Design review of a minibinder against a Spo0E family protein

The binding site on this target, an aspartyl-phosphate phosphatase Spo0E family protein from Acinetobacter, poses a problem of mixed chemistry. Two helical stretches and the loop between them place hydrophobic side chains beside charges of both signs and exposed backbone groups. A binder has to cover the nonpolar surface without leaving buried polar groups unpaired.

Target sequence: MTDTVQARKDLEFCSAELSKYQDLSRVGLRHSELIAIDNVMIRLKEQIKNLRSVLIYEHKYPINHFD

Starting minibinder, 94 residues: PSQIAILARLVRVLARQLFALARRLGLSKGEASRIVRVARRKGEAAVRKFDRIARAKGSLSDDEQEAAVALIFSAFHDGIMEVKRRHRERTGLQ

Modelled complex:
Amino acid sequence: MTDTVQARKDLEFCSAELSKYQDLSRVGLRHSELIAIDNVMIRLKEQIKNLRSVLIYEHKYPINHFD
Amino acid sequence: PSQIAILARLVRVLARQLFALARRLGLSKGEASRIVRVARRKGEAAVRKFDRIARAKGSLSDDEQEAAVALIFSAFHDGIMEVKRRHRERTGLQ
């Protein structure tokens, strides 16, 4: 269950990081700054999606008894 | 615009936004300026750090650029939380 504990911690971290980007106003930013921000947010969203998939999988099959 | 120019402008824009938020939530100009100064110091330090890396390597990798942006956003988010904390103290929402 070490992987599940670490995955939950990583999910909380990524979600908190994404929230910081969503909380900040983009007023006054140029296209180039917006792209840099969007690139970071896209990578965070992908990481969150992947972590959620791992956690759903681990919850559904916690002993990993696939054949 | 260069990778470093993008980071530097990001710090300047976020500083203006943090000041505006502090003023909207009732902090004095002095309080707002002090909070923004702390966040700007952290953000500008990040820009200087990655400027040195870019000079040494020729450019920043995608991971380095992401780390720089993350440090800058973290500095200004800390400022937002301080503004909100001071606002709660003044409104009695303990």

Binder helix 1 lies along the target's loop, Leu24 to Arg30, and reaches its Ser32 and Glu33. Binder helix 3 faces the target's helical residues Lys20, Tyr21, Ile37, Val40 and Arg43. All structures and outcomes here come from computational prediction of the interface, and none is measured. Each mutant is made from and compared with the working design, the best sequence up to that point.

1. The first mutant combines Gln17Met in helix 1 with Asp62Asn and Glu66Leu in helix 3. Gln17 touches target Ser25 and hydrogen-bonds to the backbone of target Val27. Asp62 grazes target Arg43, while Glu66 forms a salt bridge with that arginine and rests on target Val40. Computationally, this binder compares unfavorably with the starting design, which stays in place. The mutant has no reliable pose. Replacing paired polar groups with nonpolar ones may be the cost, but the three effects cannot be separated.

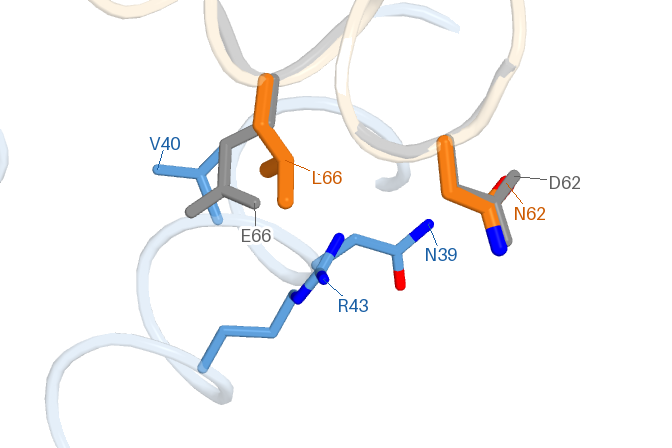
Glu66Leu and Asp62Asn are overlaid on the earlier pose near target Asn39, Val40 and Arg43, with old side chains gray, new ones orange and target residues blue. Here and below, any dashes link polar atoms that lie close in one sampled model; the text counts only contacts that most of the models share.

2. Arg9Met in helix 1 comes with Glu66Arg and Val69Tyr in helix 3. Arg9 forms a salt bridge with target Glu33, hydrogen-bonds to the backbone of target Gly28 and lies against the like-charged target Arg30. Glu66 pairs with target Arg43, and Val69 meets target Tyr21 and Val40. According to the structural model, the combination decreases binding, so it is dropped. Its placement is uncertain. Lost polar bonds, repulsion from target Arg43 and crowding by tyrosine are all possible causes.

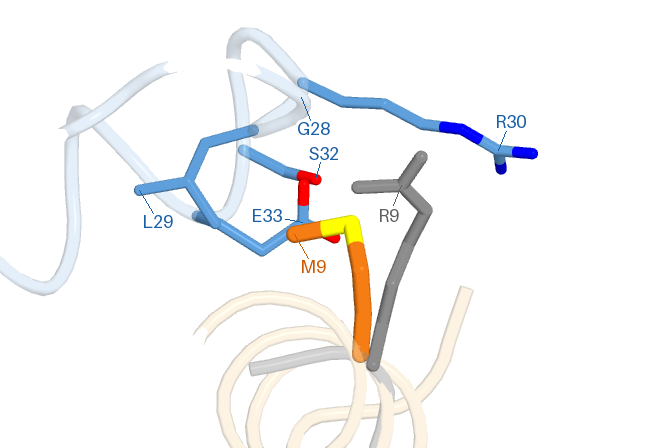
Arg9Met is overlaid on the earlier pose beside target Gly28, Leu29, Arg30, Ser32 and Glu33.

3. Arg9Lys alone changes the group that meets target Gly28 and Glu33 while keeping its positive charge. The variant is predicted to lose affinity and is set aside. Its contacts cannot be assigned with confidence, but the result suggests that charge is not enough. Arginine's broad guanidinium group can donate hydrogen bonds to separate partners, an arrangement that the shorter lysine may not reproduce.

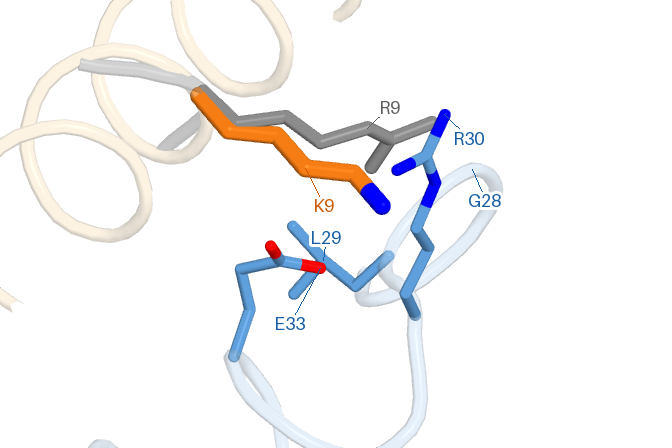
Arg9Lys is superimposed on the earlier pose with target Gly28, Leu29, Arg30 and Glu33.

4. Leu14Ile alters a helix 1 residue that rests against Leu24 in the target's loop. Computationally, this binder binds far more favorably, and it becomes the working design. Ile14 only brushes target Leu24, so the contacts do not explain the gain. Moving the side-chain branch nearer the backbone may help the helix settle against the loop.

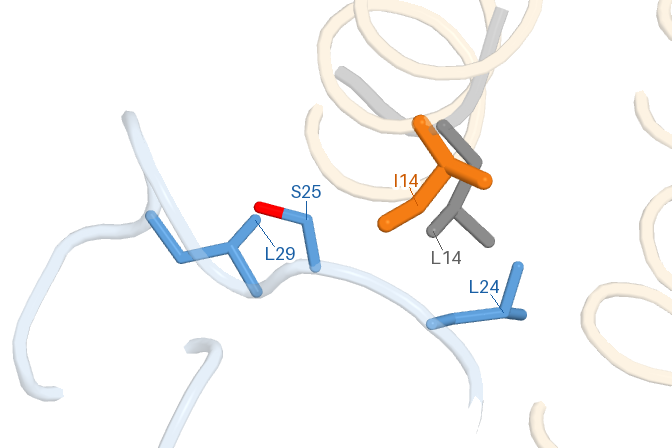
Leu14Ile is shown with target Leu24, Ser25 and Leu29.

5. Arg9Ile and Leu10Phe in helix 1 accompany Val69Leu in helix 3. Arg9 links target Gly28 and Glu33, Leu10 touches target Leu29 and Ile37, and Val69 touches target Tyr21 and Val40. According to the structural model, these mutations greatly decrease binding, and none is kept. No dependable complex emerges. The mutant removes arginine's polar bonds and enlarges two packing residues, and either could be responsible.

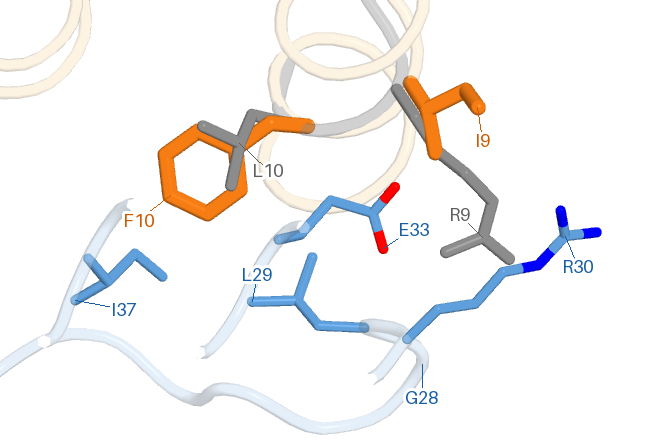
Leu10Phe and Arg9Ile are laid onto the earlier pose near target Gly28, Leu29, Arg30, Glu33 and Ile37.

6. Ile6Trp puts a large aromatic side chain early in helix 1, where isoleucine lies against target Ser32 and Glu33. The variant is predicted to lose much of its affinity, so Ile6 stays. The model cannot place this binder confidently. A plausible reading is that the indole ring is too bulky for the space against the target helix.

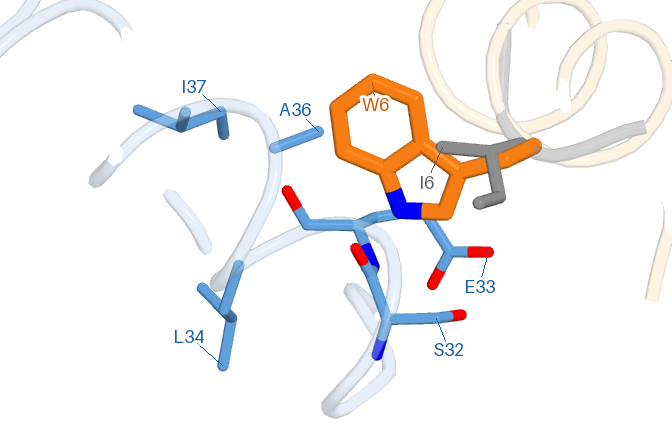
Ile6Trp is overlaid on the earlier pose with target Ser32, Glu33, Leu34, Ala36 and Ile37.

7. Ile6Thr brings a smaller, polar residue to the same contact with target Ser32 and Glu33. Computationally, this binder compares very unfavorably with the working design and is dropped. Its pose is also uncertain. Threonine keeps isoleucine's branching but offers less nonpolar surface, so the two mutants together suggest a preference for a medium-sized hydrophobic residue.

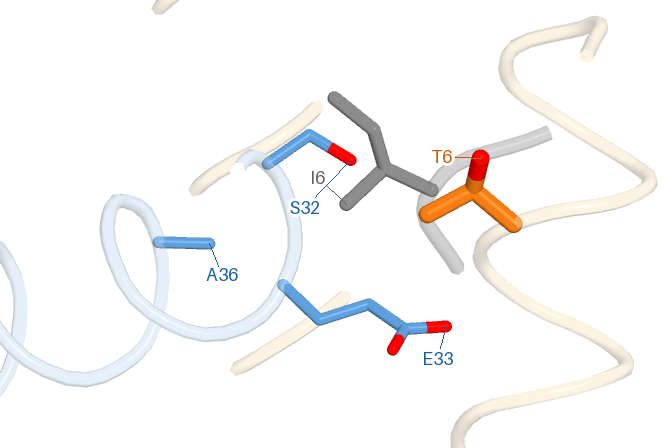
Ile6Thr appears beside target Ser32, Glu33 and Ala36.

8. Ile14Lys introduces a charge at the helix 1 position that lightly touches target Leu24. According to the structural model, it sharply decreases binding, and Ile14 is retained. There is no trustworthy pose to inspect. Lysine would probably have to shed water beside the target leucine without a compensating partner, which could make even a light contact sensitive to mutation.

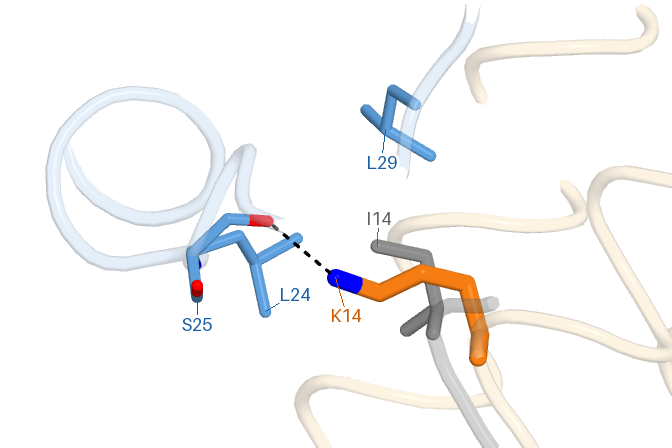
Ile14Lys is shown near target Leu24, Ser25 and Leu29.

9. Arg9Asp reverses the charge of the residue that bonds to target Gly28 and Glu33 and sits close to target Arg30. The variant is expected to lose a great deal of affinity and is not carried forward. Its contacts are unresolved. Aspartate cannot donate the backbone hydrogen bond and probably repels target Glu33, which seems to outweigh any attraction to target Arg30.

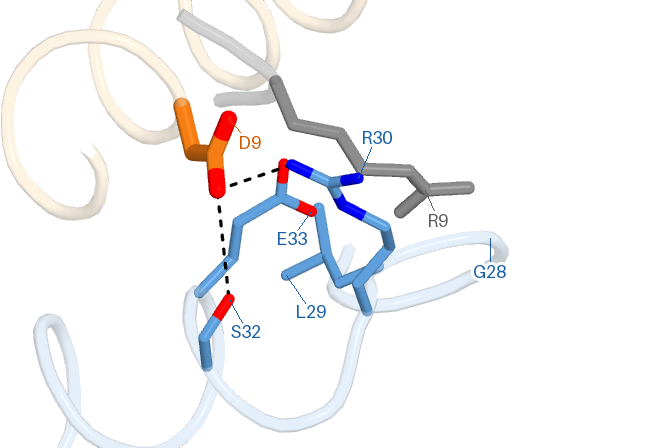
Arg9Asp is drawn with target Gly28, Leu29, Arg30, Ser32 and Glu33.

10. Phe73Val shrinks a helix 3 residue whose ring contacts target Tyr21, Leu24 and Ile37. Computationally, this binder binds far more favorably, so Val73 joins Ile14 in the working design. Valine sits against target Lys20 and Tyr21. Elsewhere, binder Asp63 loses its salt bridge with target Arg43, and binder Ile80 leaves target Leu24. A gain despite these losses suggests that the ring holds helix 3 in a less suitable position.

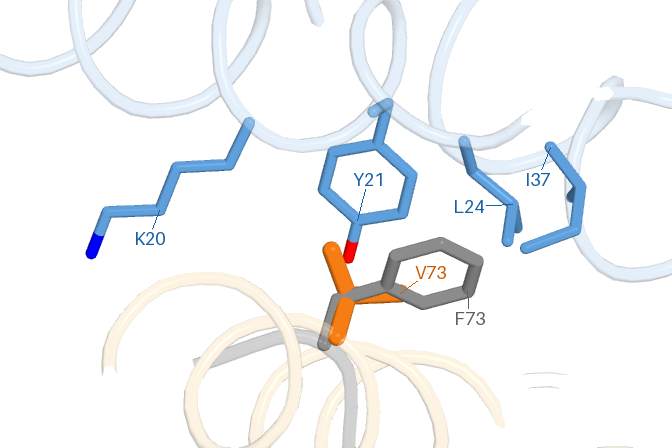
Phe73Val is shown among target Lys20, Tyr21, Leu24 and Ile37.

11. Val69Ala trims the residue one turn earlier in helix 3, which now touches target Ile37 and Val40. According to the structural model, it decreases binding, so Val69 stays. Alanine makes only a glancing contact with target Tyr21, although binder His77 gains packing and a hydrogen bond with target Asp23. The new polar contact apparently does not repay the lost hydrophobic burial.

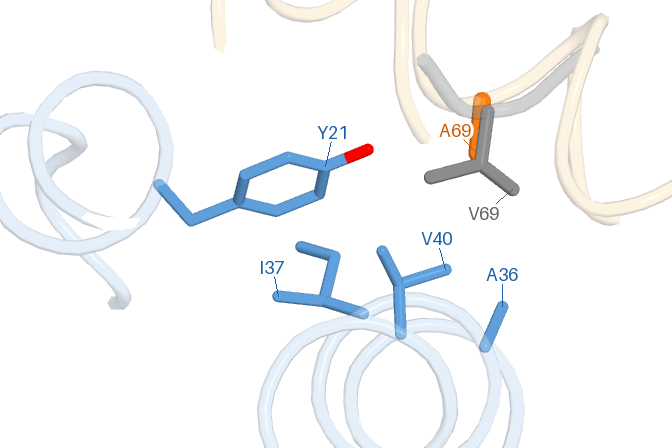
Val69Ala appears with target Tyr21, Ala36, Ile37 and Val40.

12. Gln17Ser shortens the helix 1 side chain that lies against target Ser25 and hydrogen-bonds to the backbone of target Val27. The variant is predicted to suffer a large loss of affinity and is set aside. The prediction settles on no clear binding mode. Serine can form hydrogen bonds, but it is probably too short to reach the loop backbone.

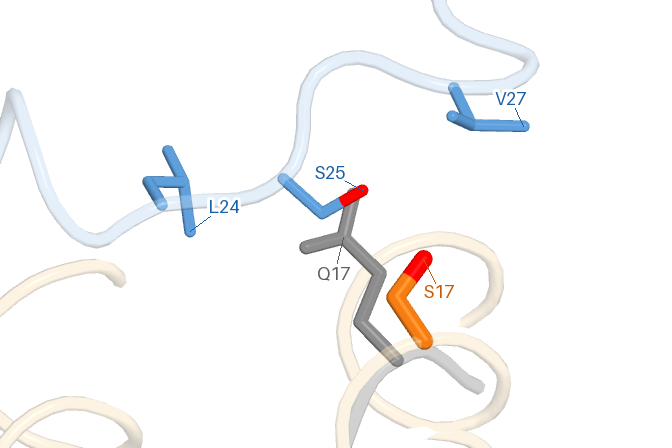
Gln17Ser is drawn beside target Leu24, Ser25 and Val27.

13. Asp62Gln, Glu66Asn and Ile80Lys all lie in helix 3. At this stage Asp62 has no steady contact, Glu66 touches only target Val40, and Ile80 grazes target Asp23. Computationally, the triple mutant binds more favorably and becomes the working design. Gln62 meets target Asn39, Asn66 stays on target Val40, and Lys80 hydrogen-bonds to the backbone of target Asp23. Binder Asp63 also regains its salt bridge with target Arg43. These added contacts plausibly contribute, but no single mutation can take the credit.

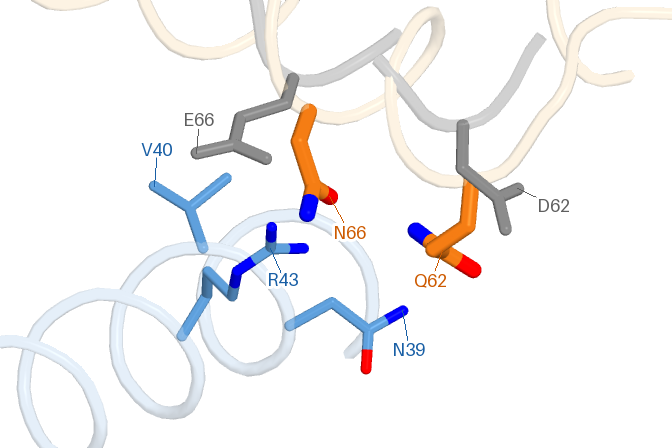
Glu66Asn and Asp62Gln are shown with target Asn39, Val40 and Arg43.

14. Gln62Ser shortens the residue that now rests on target Asn39. According to the structural model, binding is essentially unaffected, and the working design keeps Gln62. Serine gives up that contact and just reaches target Arg43, which suggests that packing against target Asn39 contributes little.

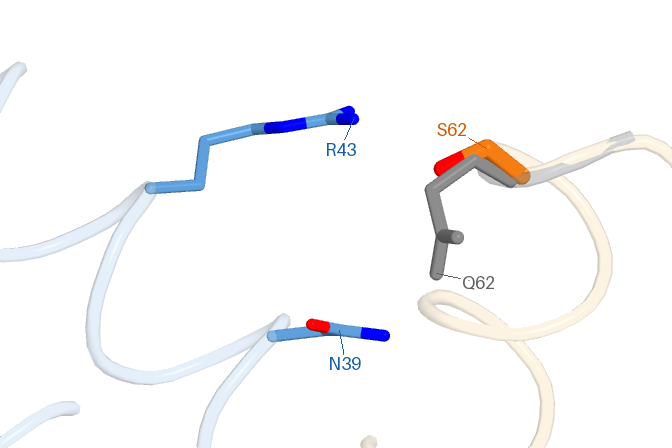
Gln62Ser appears near target Asn39 and Arg43.

15. Val73Leu lengthens the helix 3 side chain that touches target Lys20 and Tyr21. The variant is predicted to lose affinity, so Val73 stays. Leucine reaches target Tyr21, Leu24 and Ile37, the same partners as phenylalanine. Binder Leu10 gains contact with target Glu33 and binder Val69 with target Ile37, but binder Ile14 loses target Leu24. Both larger residues rank below valine, perhaps because bulk here disturbs how the two binder helices sit on the target.

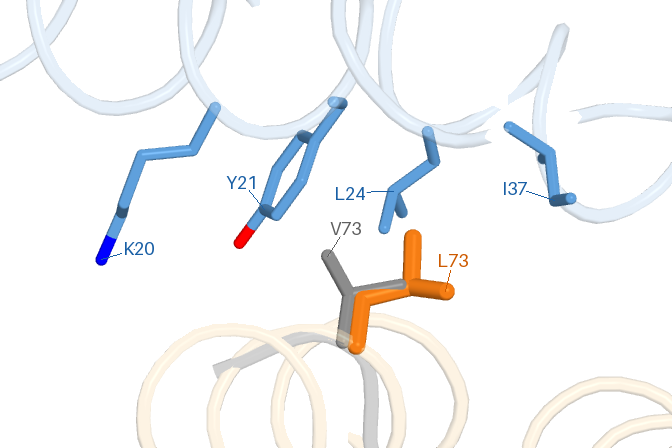
Val73Leu is drawn among target Lys20, Tyr21, Leu24 and Ile37.

16. Arg9Leu puts a neutral, hydrophobic residue where arginine bonds to target Gly28 and Glu33 beside target Arg30. Computationally, this binder compares unfavorably with the working design and is dropped. Leucine still lies against target Arg30 and Glu33 but makes neither polar bond. Binder Val73 gains contact with target Leu24, while the hydrogen bonds from binder Gln17 and Lys80 to the backbone of target Val27 and Asp23, respectively, disappear. Arginine's bonds may therefore help align the wider interface.

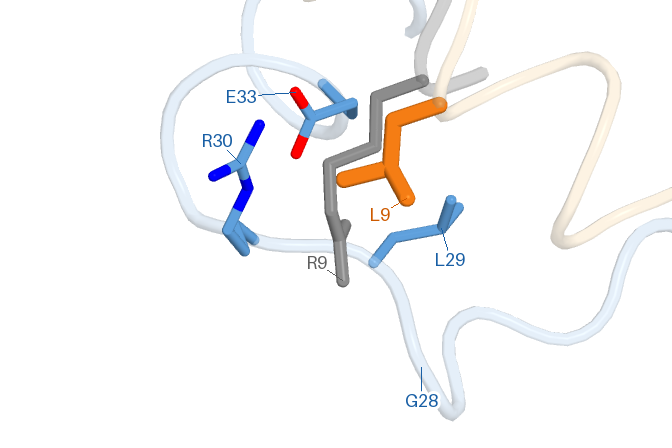
Arg9Leu is shown with target Gly28, Leu29, Arg30 and Glu33.

17. Ser59Gly removes a side chain in a binder loop, at a position with no steady target contact. The variant is predicted to keep about the same affinity, and Ser59 remains. Glycine makes no steady contact either, so any added flexibility seems to matter little to the interface.

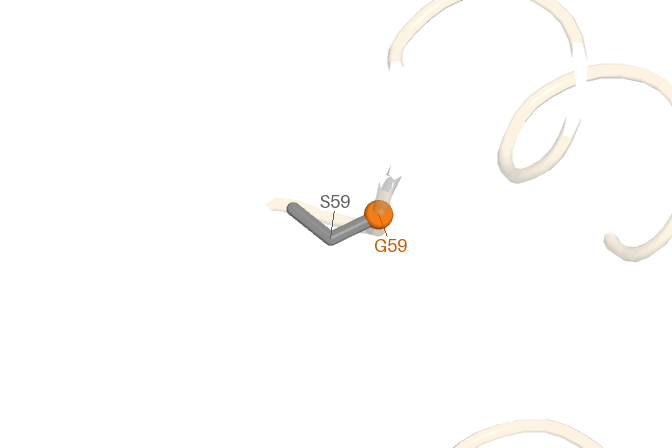
Ser59Gly is shown with no target residue close enough to be drawn.

The best design overall is mutant 13, which carries Leu14Ile, Asp62Gln, Glu66Asn, Phe73Val and Ile80Lys. It is predicted to bind far better than the starting design, and its interface is modelled with confidence.

Final sequence: PSQIAILARLVRVIARQLFALARRLGLSKGEASRIVRVARRKGEAAVRKFDRIARAKGSLSQDEQNAAVALIVSAFHDGKMEVKRRHRERTGLQ

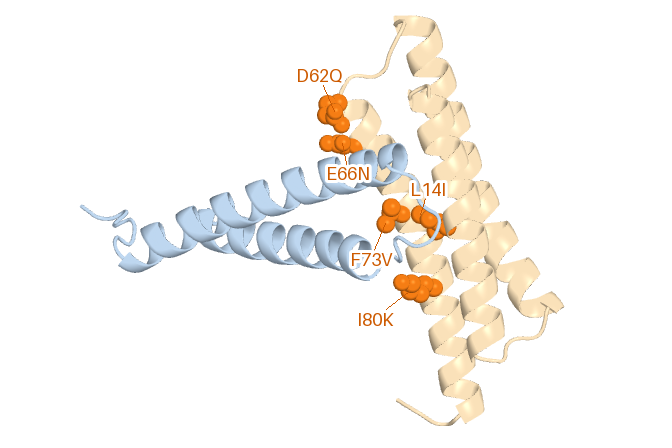
The final complex is shown with the target pale blue, the binder pale orange and the side chains that differ from the start as orange spheres.

Along the target's loop, the predictions favor long polar side chains on binder helix 1. Arg9 joins the backbone of target Gly28 to the side chain of target Glu33, and Gln17 bonds to the backbone of target Ser25 and Val27. Around them the predictions favor medium-sized aliphatic residues, especially Ile6 against target Ser32 and Glu33 and Ile14 against target Leu24. Binder Leu10 on target Ile37 and binder Val13 on target Gly28 and Leu29 complete this face, though neither is tested alone.

On binder helix 3, the predictions favor compact, branched side chains, with Val69 on target Val40 and Val73 on target Lys20 and Tyr21. Polar residues flank this pair: Asp63 pairs with target Arg43, Asn66 touches target Val40, His77 touches target Lys20, and Lys80 reaches the backbone of target Asp23. Their individual contributions remain untested, while positions 59 and 62 tolerate the single mutations tried. The changes to avoid in the binder, on these predictions, are replacing Arg9, shortening Gln17, making position 6 bulky or small and polar, putting lysine at 14, trimming 69 to alanine and enlarging 73 beyond valine.